# Reshaping a minibinder against a PH domain-containing protein

A phenylalanine sits on a loop of the target, a Pleckstrin Homology (PH) domain-containing protein, offering an aromatic ring amid charged and polar neighbours. The starting design, a helical minibinder of 92 residues, gathers several side chains around it. All structures and binding outcomes described here are computed predictions, with no laboratory measurement behind them.

Target sequence: MNILRKKDEILAALGNMRAMKKLHVDTYTEDKIKNISGVKIAESKDGQFWIEFQELNGILFMNSTILSKIDLKTFKGAKIILLTEEYEIEIDSDEKTIESDFSNVSNTWITKVSFIIEQKEREIIENREFEELAYIYKKRKLSLIAKKQ

Starting binder: SEFQERLAEMTEDQQDELLWAFHDAMKERGFSKKDLDLFQEVFQKFAKAEINKEEALQFIRENFSEENQEQIGEVFEEKKKVFGPGMDEVLN

In silico complex, binder last:
């Protein structure tokens, strides 16, 4: 019986398949990293958070683009927490499945995530009325400092 | 089933990596976001043993075109080389 060996083989192959996909150069991803539309609202040594607002059928979206040193993919959704001096604002991602793409040119992951927000939240974000933005996915956190205008 | 038992032995992260492998392969074959989300749903229910093999196959028959069902079968054949016999249960 080699059930333990097959389990190890499956896990190794899963890692290899993702590693091989990263080795195929994707100049399209690097172009997206260099040409982000919108405004960078937060950053740190660990990443950058860019946004663009969009209203569709009376619903206000914040379409974000996140640059990071690590893969942010998840099937379980994400959230941001905006930390102010007095309170926290928590906003869940619009979708559960979040994909991330890697560029080996810049060694950077790019992730697009949409949030449904209210006008009050838009004002707080546009005016940089927060000090820190935490992006939370699964059991991990990416912490970024507000970029003052 | 044997495949469900193997999935139950995996951590949540390991199950997610397997699902990502199918997701990426199906995306390369041109599956829409809607179809990728449907596959994610059936895979996760099967992995949690909320549905059995017959129910998973019925879900696939009801929710995917014949062309997409064939492509899903081809993705399973590709992954069978890596994952071994347990994957056959989903194809049939």
């Amino acid at each position: 019986m080699n059930i333990l060996r097959k389990k190890d083989e499956i896990l190794a192959a899963l890692g290899n398949m993702r590693a091989m996909k990263k080795l195929h150069v994707d100049t399209y991803t690097e172009d997206k990293i260099k040409n982000i539309s919108g405004v960078k609202i937060a950053e740190s040594k660990d990443g950058q958070f860019w946004i663009e607002f969009q209203e569709l059928n009376g619903i206000l979206f914040m379409n974000s683009t996140i640059l990071s040193k690590i893969d942010l993919k998840t099937f379980k959704g994400a959230k941001i927490i905006l930390l102010t001096e007095e309170y926290e604002i928590e906003i869940d991602s619009d979708e559960k499945t979040i994909e991330s793409d890697f560029s080996n040119v810049s060694n950077t992951w790019i992730t697009k995530v949409s949030f449904i927000i209210e006008q009050k939240e838009r004002e707080i974000i546009e005016n940089r009325e927060f000090e820190e933005l935490a992006y939370i996915y699964k059991k991990r956190k990416l912490s970024l400092i507000a970029k003052k205008q | 089933s044997e495949f469900q038992e193997r999935l139950a032995e995996m951590t949540e992260d390991q199950q997610d990596e397997l699902l990502w492998a199918f997701h990426d392969a199906m995306k390369e074959r041109g599956f829409s976001k809607k179809d990728l989300d449907l596959f994610q749903e059936v895979f996760q229910k099967f992995a949690k043993a909320e549905i059995n093999k017959e129910e998973a196959l019925q879900f696939i028959r009801e929710n995917f075109s014949e062309e997409n069902q064939e492509q899903i079968g081809e993705v399973f054949e590709e992954k069978k080389k890596v994952f071994g016999p347990g994957m056959d249960e989903v194809l049939n």

The binder's Leu19, Trp20 and His23 on helix 2, with Gln40 on helix 3, lie against that ring, target Phe75, while salt bridges form nearby. Each variant is built from and compared with the working design, meaning the best so far. Changes are carried forward only when the variant ranks higher.

## 1. Lys27→Arg/Asp37→Ile

Binder Lys27, on helix 2, forms a salt bridge with target Glu99, while Asp37 on helix 3 only grazes target Thr97. Compared with the working design, the pair produces much looser predicted binding and is dropped.

The model cannot place this variant reliably, so its contacts are unknown. Arginine keeps the positive charge but alters its geometry, and isoleucine replaces a charge with a branched hydrocarbon. Either could be responsible.

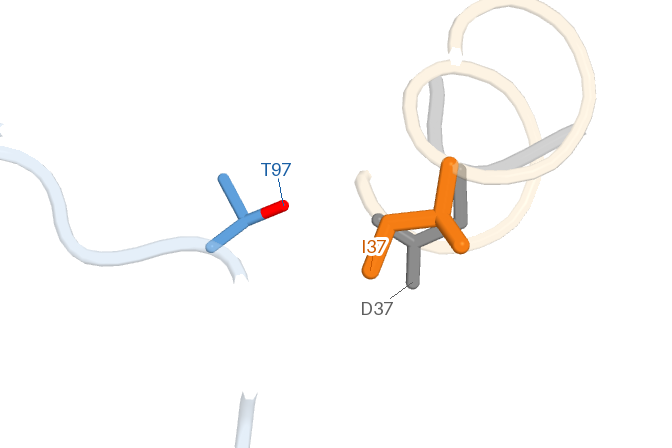
Asp37→Ile is overlaid on the earlier design near target Thr97, with the old side chain gray, the new one orange and the target's residues blue. In every panel, a dashed line is a polar contact in that particular model; the discussion ignores those that don't recur across predictions.

## 2. Glu17→Tyr/Trp20→Tyr

On binder helix 2, Glu17 pairs with target Lys73, and Trp20 spreads across target Lys73, Thr74, Phe75 and Glu99. The binder carrying both tyrosines shows a large loss of predicted affinity, so the working design stands.

No dependable arrangement of the complex emerges. Tyrosine may cover too little of the surface that tryptophan's double ring spans, though removing the salt bridge could also matter.

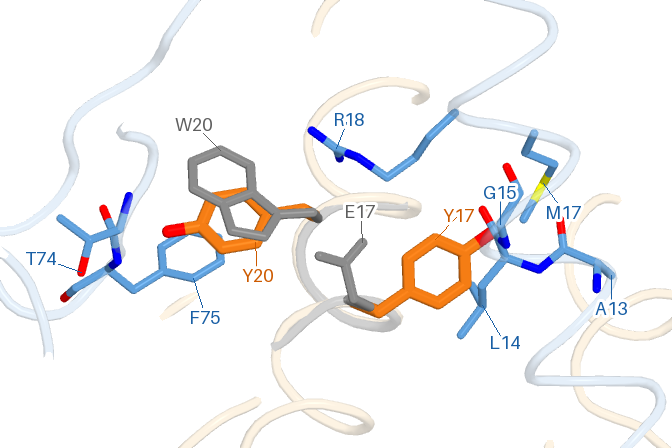
Glu17→Tyr/Trp20→Tyr is overlaid on the earlier design beside target Leu14, Arg18, Thr74 and Phe75.

## 3. Leu7→Arg/Trp20→Ile

Binder Leu7, on helix 1, has no consistent contact with the target, whereas Trp20 rests on the target's Phe75 loop. My read of the prediction is a probable large loss in affinity, and neither change is kept.

The binding position is again uncertain. Isoleucine is hydrophobic but has no broad, flat face, suggesting that shape matters at position 20. Arg7 might separately disturb the binder's fold.

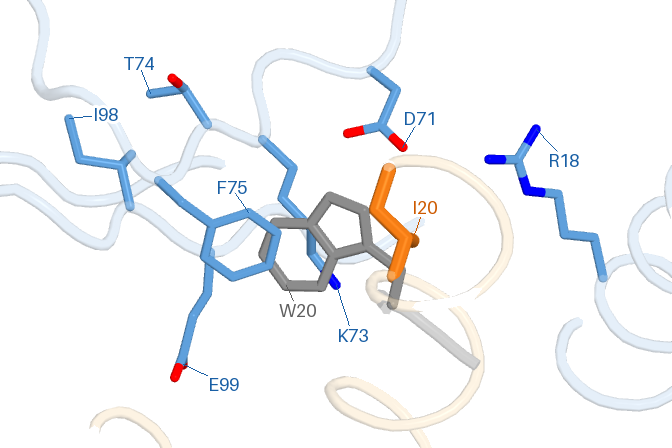
Trp20→Ile is shown with target Lys73, Thr74, Phe75 and Glu99.

## 4. Leu19→Phe/Gln40→His

Binder Leu19 and Gln40 meet target Phe75 from helices 2 and 3, and the glutamine also hydrogen-bonds to target Thr97. Note that these changes are expected to weaken the complex, so both are set aside.

The model offers no trustworthy contacts. Two rigid rings may crowd target Phe75, but their effects cannot be separated.

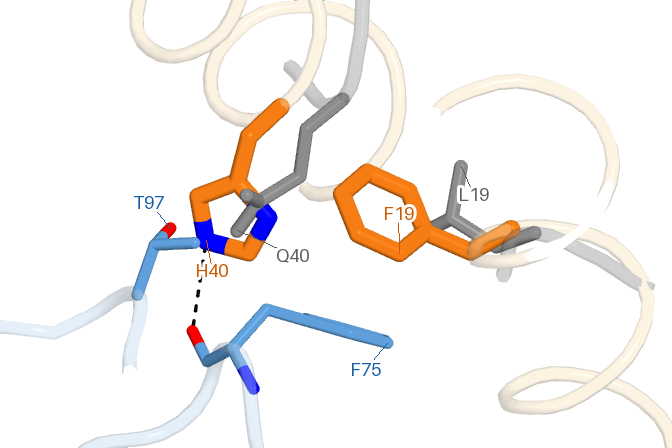
Leu19→Phe/Gln40→His appears beside target Phe75 and Thr97.

## 5. His23→Lys

Binder His23, on helix 2, lies against target Phe75 and Glu99 and hydrogen-bonds to the latter. Per the model, lysine probably impairs recognition severely, and histidine stays.

The variant finds no convincing position on the target. A positive charge near a glutamate looks attractive, but a flexible chain probably cannot reproduce the packing of a ring.

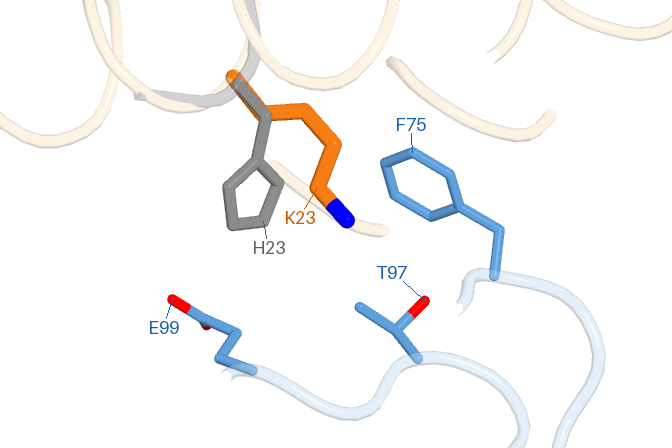
His23→Lys is overlaid on the earlier design with target Phe75, Thr97 and Glu99.

## 6. His23→Ser

The same binder histidine, touching target Phe75 and Glu99, now becomes serine. Against the working design, this produces looser predicted binding and is not retained.

Its placement is also unresolved. Serine can form hydrogen bonds, but is probably too short to fill the ring's space.

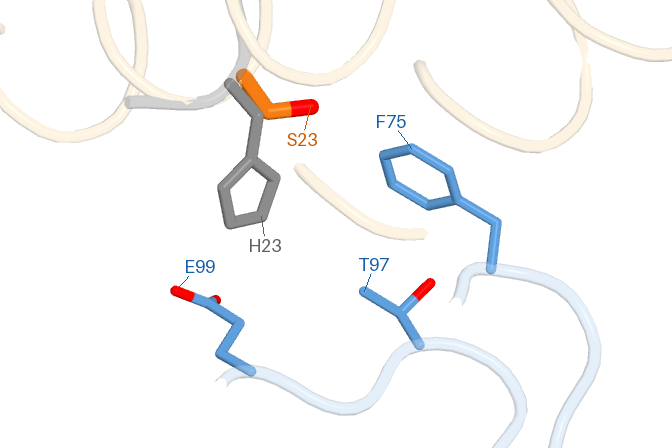
His23→Ser is shown facing target Phe75, Thr97 and Glu99.

## 7. Phe83→Leu

Binder Phe83, on helix 5, makes no persistent target contact in the working design. The binder carrying leucine shows essentially no change in predicted affinity, so phenylalanine remains.

The binder shifts on the target, yet Leu83 finds no regular partner either. This suggests that the position contributes little to the interface at this stage.

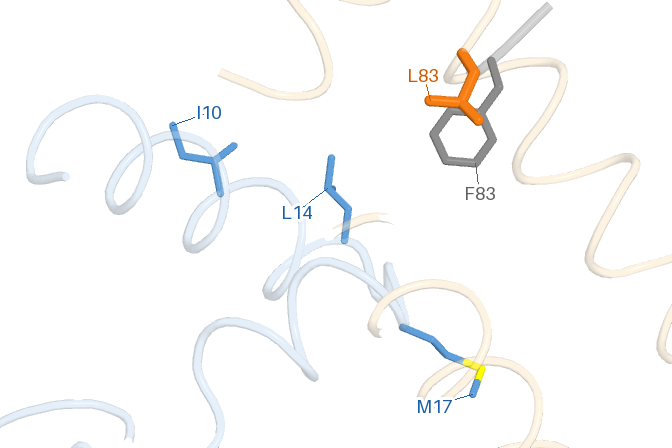
Phe83→Leu appears with target Ile10, Leu14 and Met17.

## 8. His23→Tyr

Tyrosine replaces binder His23, which contacts target Phe75 and hydrogen-bonds to target Glu99. I read the prediction as a probable large gain in affinity, and this becomes the working design.

Tyr23 keeps those interactions and also reaches target Thr97. Farther away, binder Glu2 and Phe3 settle against target Leu4, with Glu2 hydrogen-bonding to its backbone. Taken with lysine and serine, the result suggests that position 23 suits an aromatic ring with a polar group, and that tyrosine fills the space better than histidine.

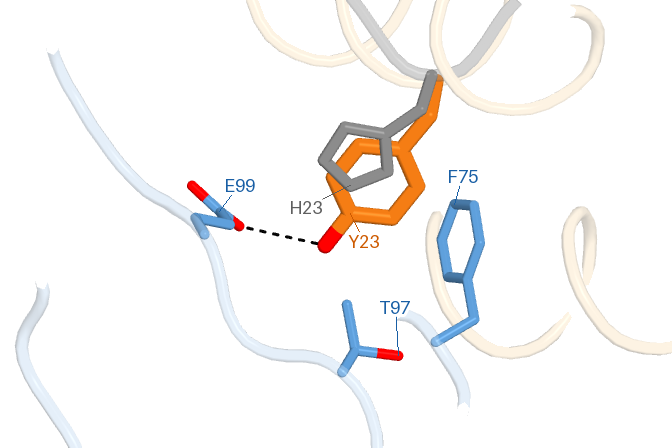
His23→Tyr is shown among target Phe75, Thr97 and Glu99.

## 9. Trp20→Asp

Binder Trp20 still covers target Lys73, Thr74, Phe75 and Glu99. Aspartate here is expected to weaken the complex greatly and is discarded.

No reliable complex is predicted, but this single change isolates the tryptophan's importance. Aspartate probably gives up broad packing while bringing a negative charge near target Glu99.

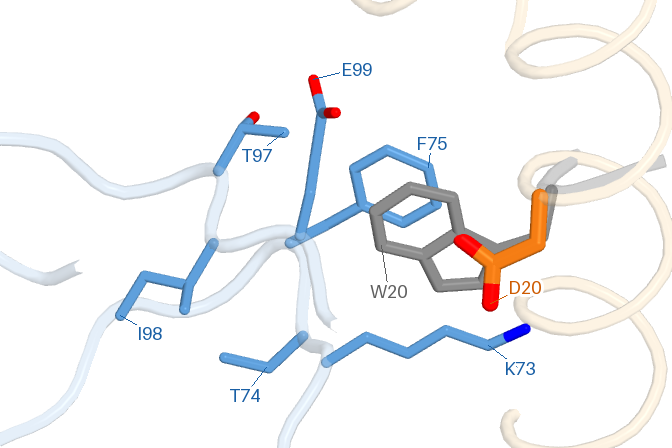
Trp20→Asp is overlaid on the earlier design beside target Lys73, Thr74, Phe75 and Glu99.

## 10. Gln14→Ala/Glu89→Asp

Binder Gln14, on helix 2, leans on target Leu11, and Glu89 on helix 6 just brushes target Ile3. According to the model, shortening both probably impairs recognition severely, so the working design is unchanged.

Neither new residue holds a target contact, and binder Glu2 and Phe3 lose their hold on target Leu4. The longer side chains may help seat the binder along the target's N-terminal helix, though their separate roles are unknown.

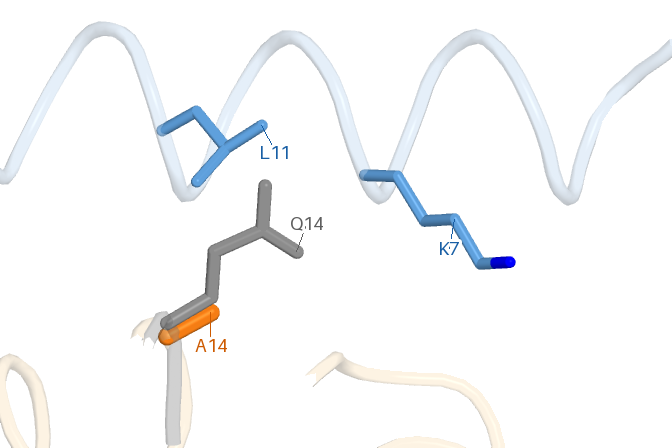
Gln14→Ala appears near target Lys7 and Leu11.

## 11. Glu9→Pro

Binder Glu9, on helix 1, hydrogen-bonds through its backbone to target Lys7. Compared with the working design, proline produces far looser modelled binding and is rejected.

Pro9 has no lasting target contact, and binder Glu2 and Phe3 again leave target Leu4. Proline restricts the backbone and lacks an amide hydrogen, so it plausibly distorts this part of the helix.

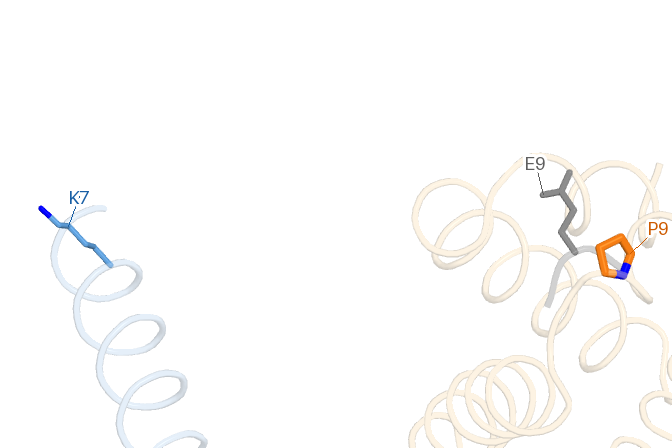
Glu9→Pro is shown beside target Lys7.

## 12. Glu17→Tyr/Trp20→Ser

Binder Glu17 now forms its salt bridge with target Arg18, while Trp20 remains on the target's Phe75 loop. The binder carrying both changes shows a steep loss of computed affinity, and neither goes forward.

The model cannot settle on a placement. Losing the large ring could suffice, as it does with aspartate, while Tyr17 is never tested alone.

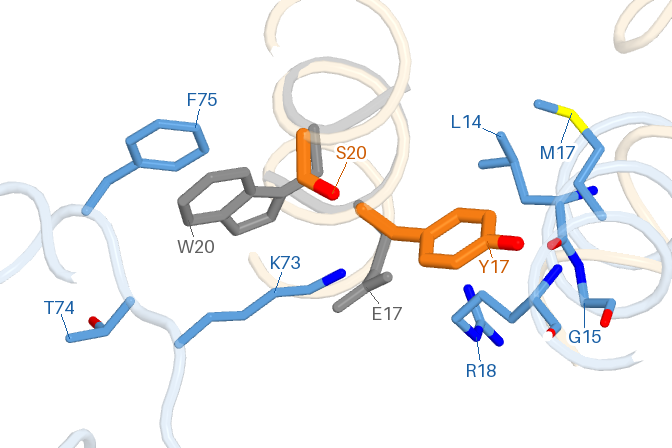
Glu17→Tyr/Trp20→Ser is overlaid on the earlier design with target Leu14, Arg18, Lys73 and Phe75.

## 13. Glu2→Leu/Arg6→Leu

On binder helix 1, Glu2 touches target Asn2 and Leu4, and Arg6 touches target Leu4 and Lys6. Both also hydrogen-bond to the target's backbone. My read of the model is a probable gain in affinity, and both leucines join the working design.

Leu2 meets target Ile3, while Leu6 nestles among target Ile3, Lys6, Lys7 and Ile10. Binder Glu9, Glu17 and Met87 gain packing against target Leu4, Leu14 and Ile10, respectively, although binder Phe3 and Met10 lose contacts. Hydrophobic packing appears to suit this target helix, and removing an arginine near its lysines may ease repulsion. The credit belongs to the pair.

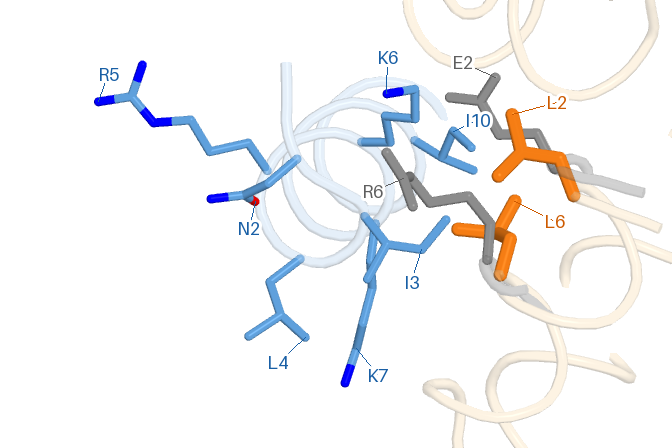
Glu2→Leu/Arg6→Leu appears alongside target Ile3, Leu4, Lys6, Lys7 and Ile10.

## 14. Gly84→Leu

Binder Gly84, in a loop, makes only glancing contact with target Glu9. Leucine is expected to weaken the complex, so glycine stays.

Leu84 presses against target Lys6 and Ile10, and binder Met10 regains target Ile10. These added contacts do not explain the loss. The loop may need a backbone shape that glycine adopts more easily.

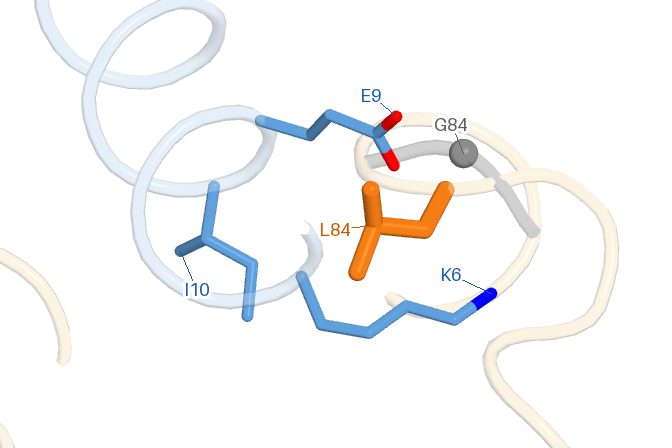
Gly84→Leu is shown with target Lys6, Glu9 and Ile10.

## 15. Leu6→Trp

Binder Leu6, on helix 1, contacts target Ile3, Lys6, Lys7 and Ile10. Per the model, tryptophan probably impairs recognition greatly, and leucine is retained.

Trp6 keeps the target's isoleucines but loses its lysines. The rigid double ring is likely too bulky to fit as leucine does.

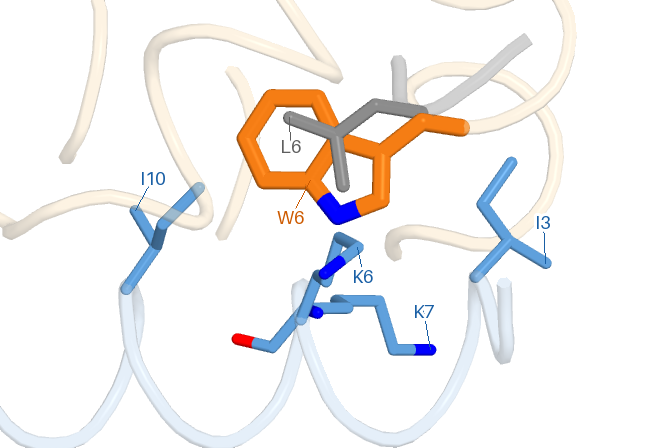
Leu6→Trp appears among target Ile3, Lys6, Lys7 and Ile10.

## 16. Gln40→Val/Gly86→Ser

Binder Gln40, on helix 3, touches target Phe75 and hydrogen-bonds to target Thr97. Gly86, on binder helix 6, makes a backbone hydrogen bond to target Glu9. Compared with the working design, the pair produces tighter predicted binding and is adopted.

Val40 stays against target Phe75 without the hydrogen bond. Ser86 hydrogen-bonds to target Glu9 and adds packing with target Lys6 and Ile10. Elsewhere, binder Glu5 reaches target Ile3 and binder Asp13 pairs with target Lys138, while binder Leu6 leaves target Lys6. Valine may offer a compact hydrophobic partner and serine may fill a small gap, but neither is tested alone.

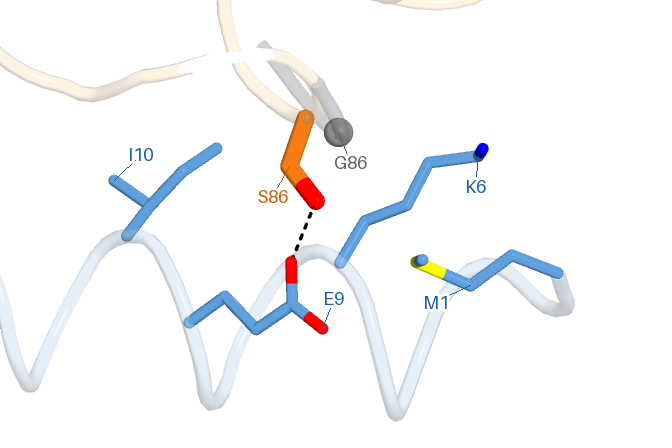
Gly86→Ser is shown near target Met1, Lys6, Glu9 and Ile10.

## What the target wants from a binder

The best design overall is variant 16, which carries Glu2→Leu/Arg6→Leu/His23→Tyr/Gln40→Val/Gly86→Ser. It ranks far above the start, and its interface is confidently predicted.

Final binder: SLFQELLAEMTEDQQDELLWAFYDAMKERGFSKKDLDLFVEVFQKFAKAEINKEEALQFIRENFSEENQEQIGEVFEEKKKVFGPSMDEVLN

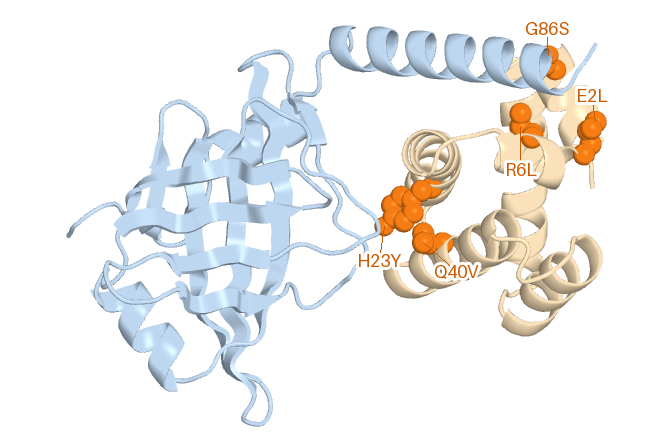
The whole final complex shows the target in pale blue and the binder in pale orange, with side chains that differ from the start as orange spheres.

Around target Phe75, the predictions favor a broad tryptophan at binder position 20 and a hydrogen-bonding aromatic ring, best supplied by tyrosine, at 23. Single changes support both choices. Binder Leu19 and Val40 complete this cluster, although their individual contributions remain uncertain.

Along the target's N-terminal helix, the predictions favor medium-sized hydrophobic side chains at binder positions 2 and 6, and accommodate a small polar one at 86. Binder Gln14, Leu18 and Met87 add packing, as does Phe83, which now rests on target Ala13, Leu14 and Met17.

Complementary charges surround these patches in the model. Binder Glu12 and Asp16 pair with target Lys76, and binder Asp13, Glu17, Asp24 and Glu89 with target Lys138, Arg18, Lys21 and Lys6, respectively. Binder Lys27 and Lys33 meet target Glu99 and Glu95.

In the binder, the predictions argue against replacing Trp20, removing the ring at 23, or placing tryptophan at 6, proline at 9 or leucine at 84. They also disfavor the paired changes tried at 27 and 37, 19 and 40, and 14 and 89. Overall, they favor aromatic rings against the target's loops and moderately sized side chains along its helix.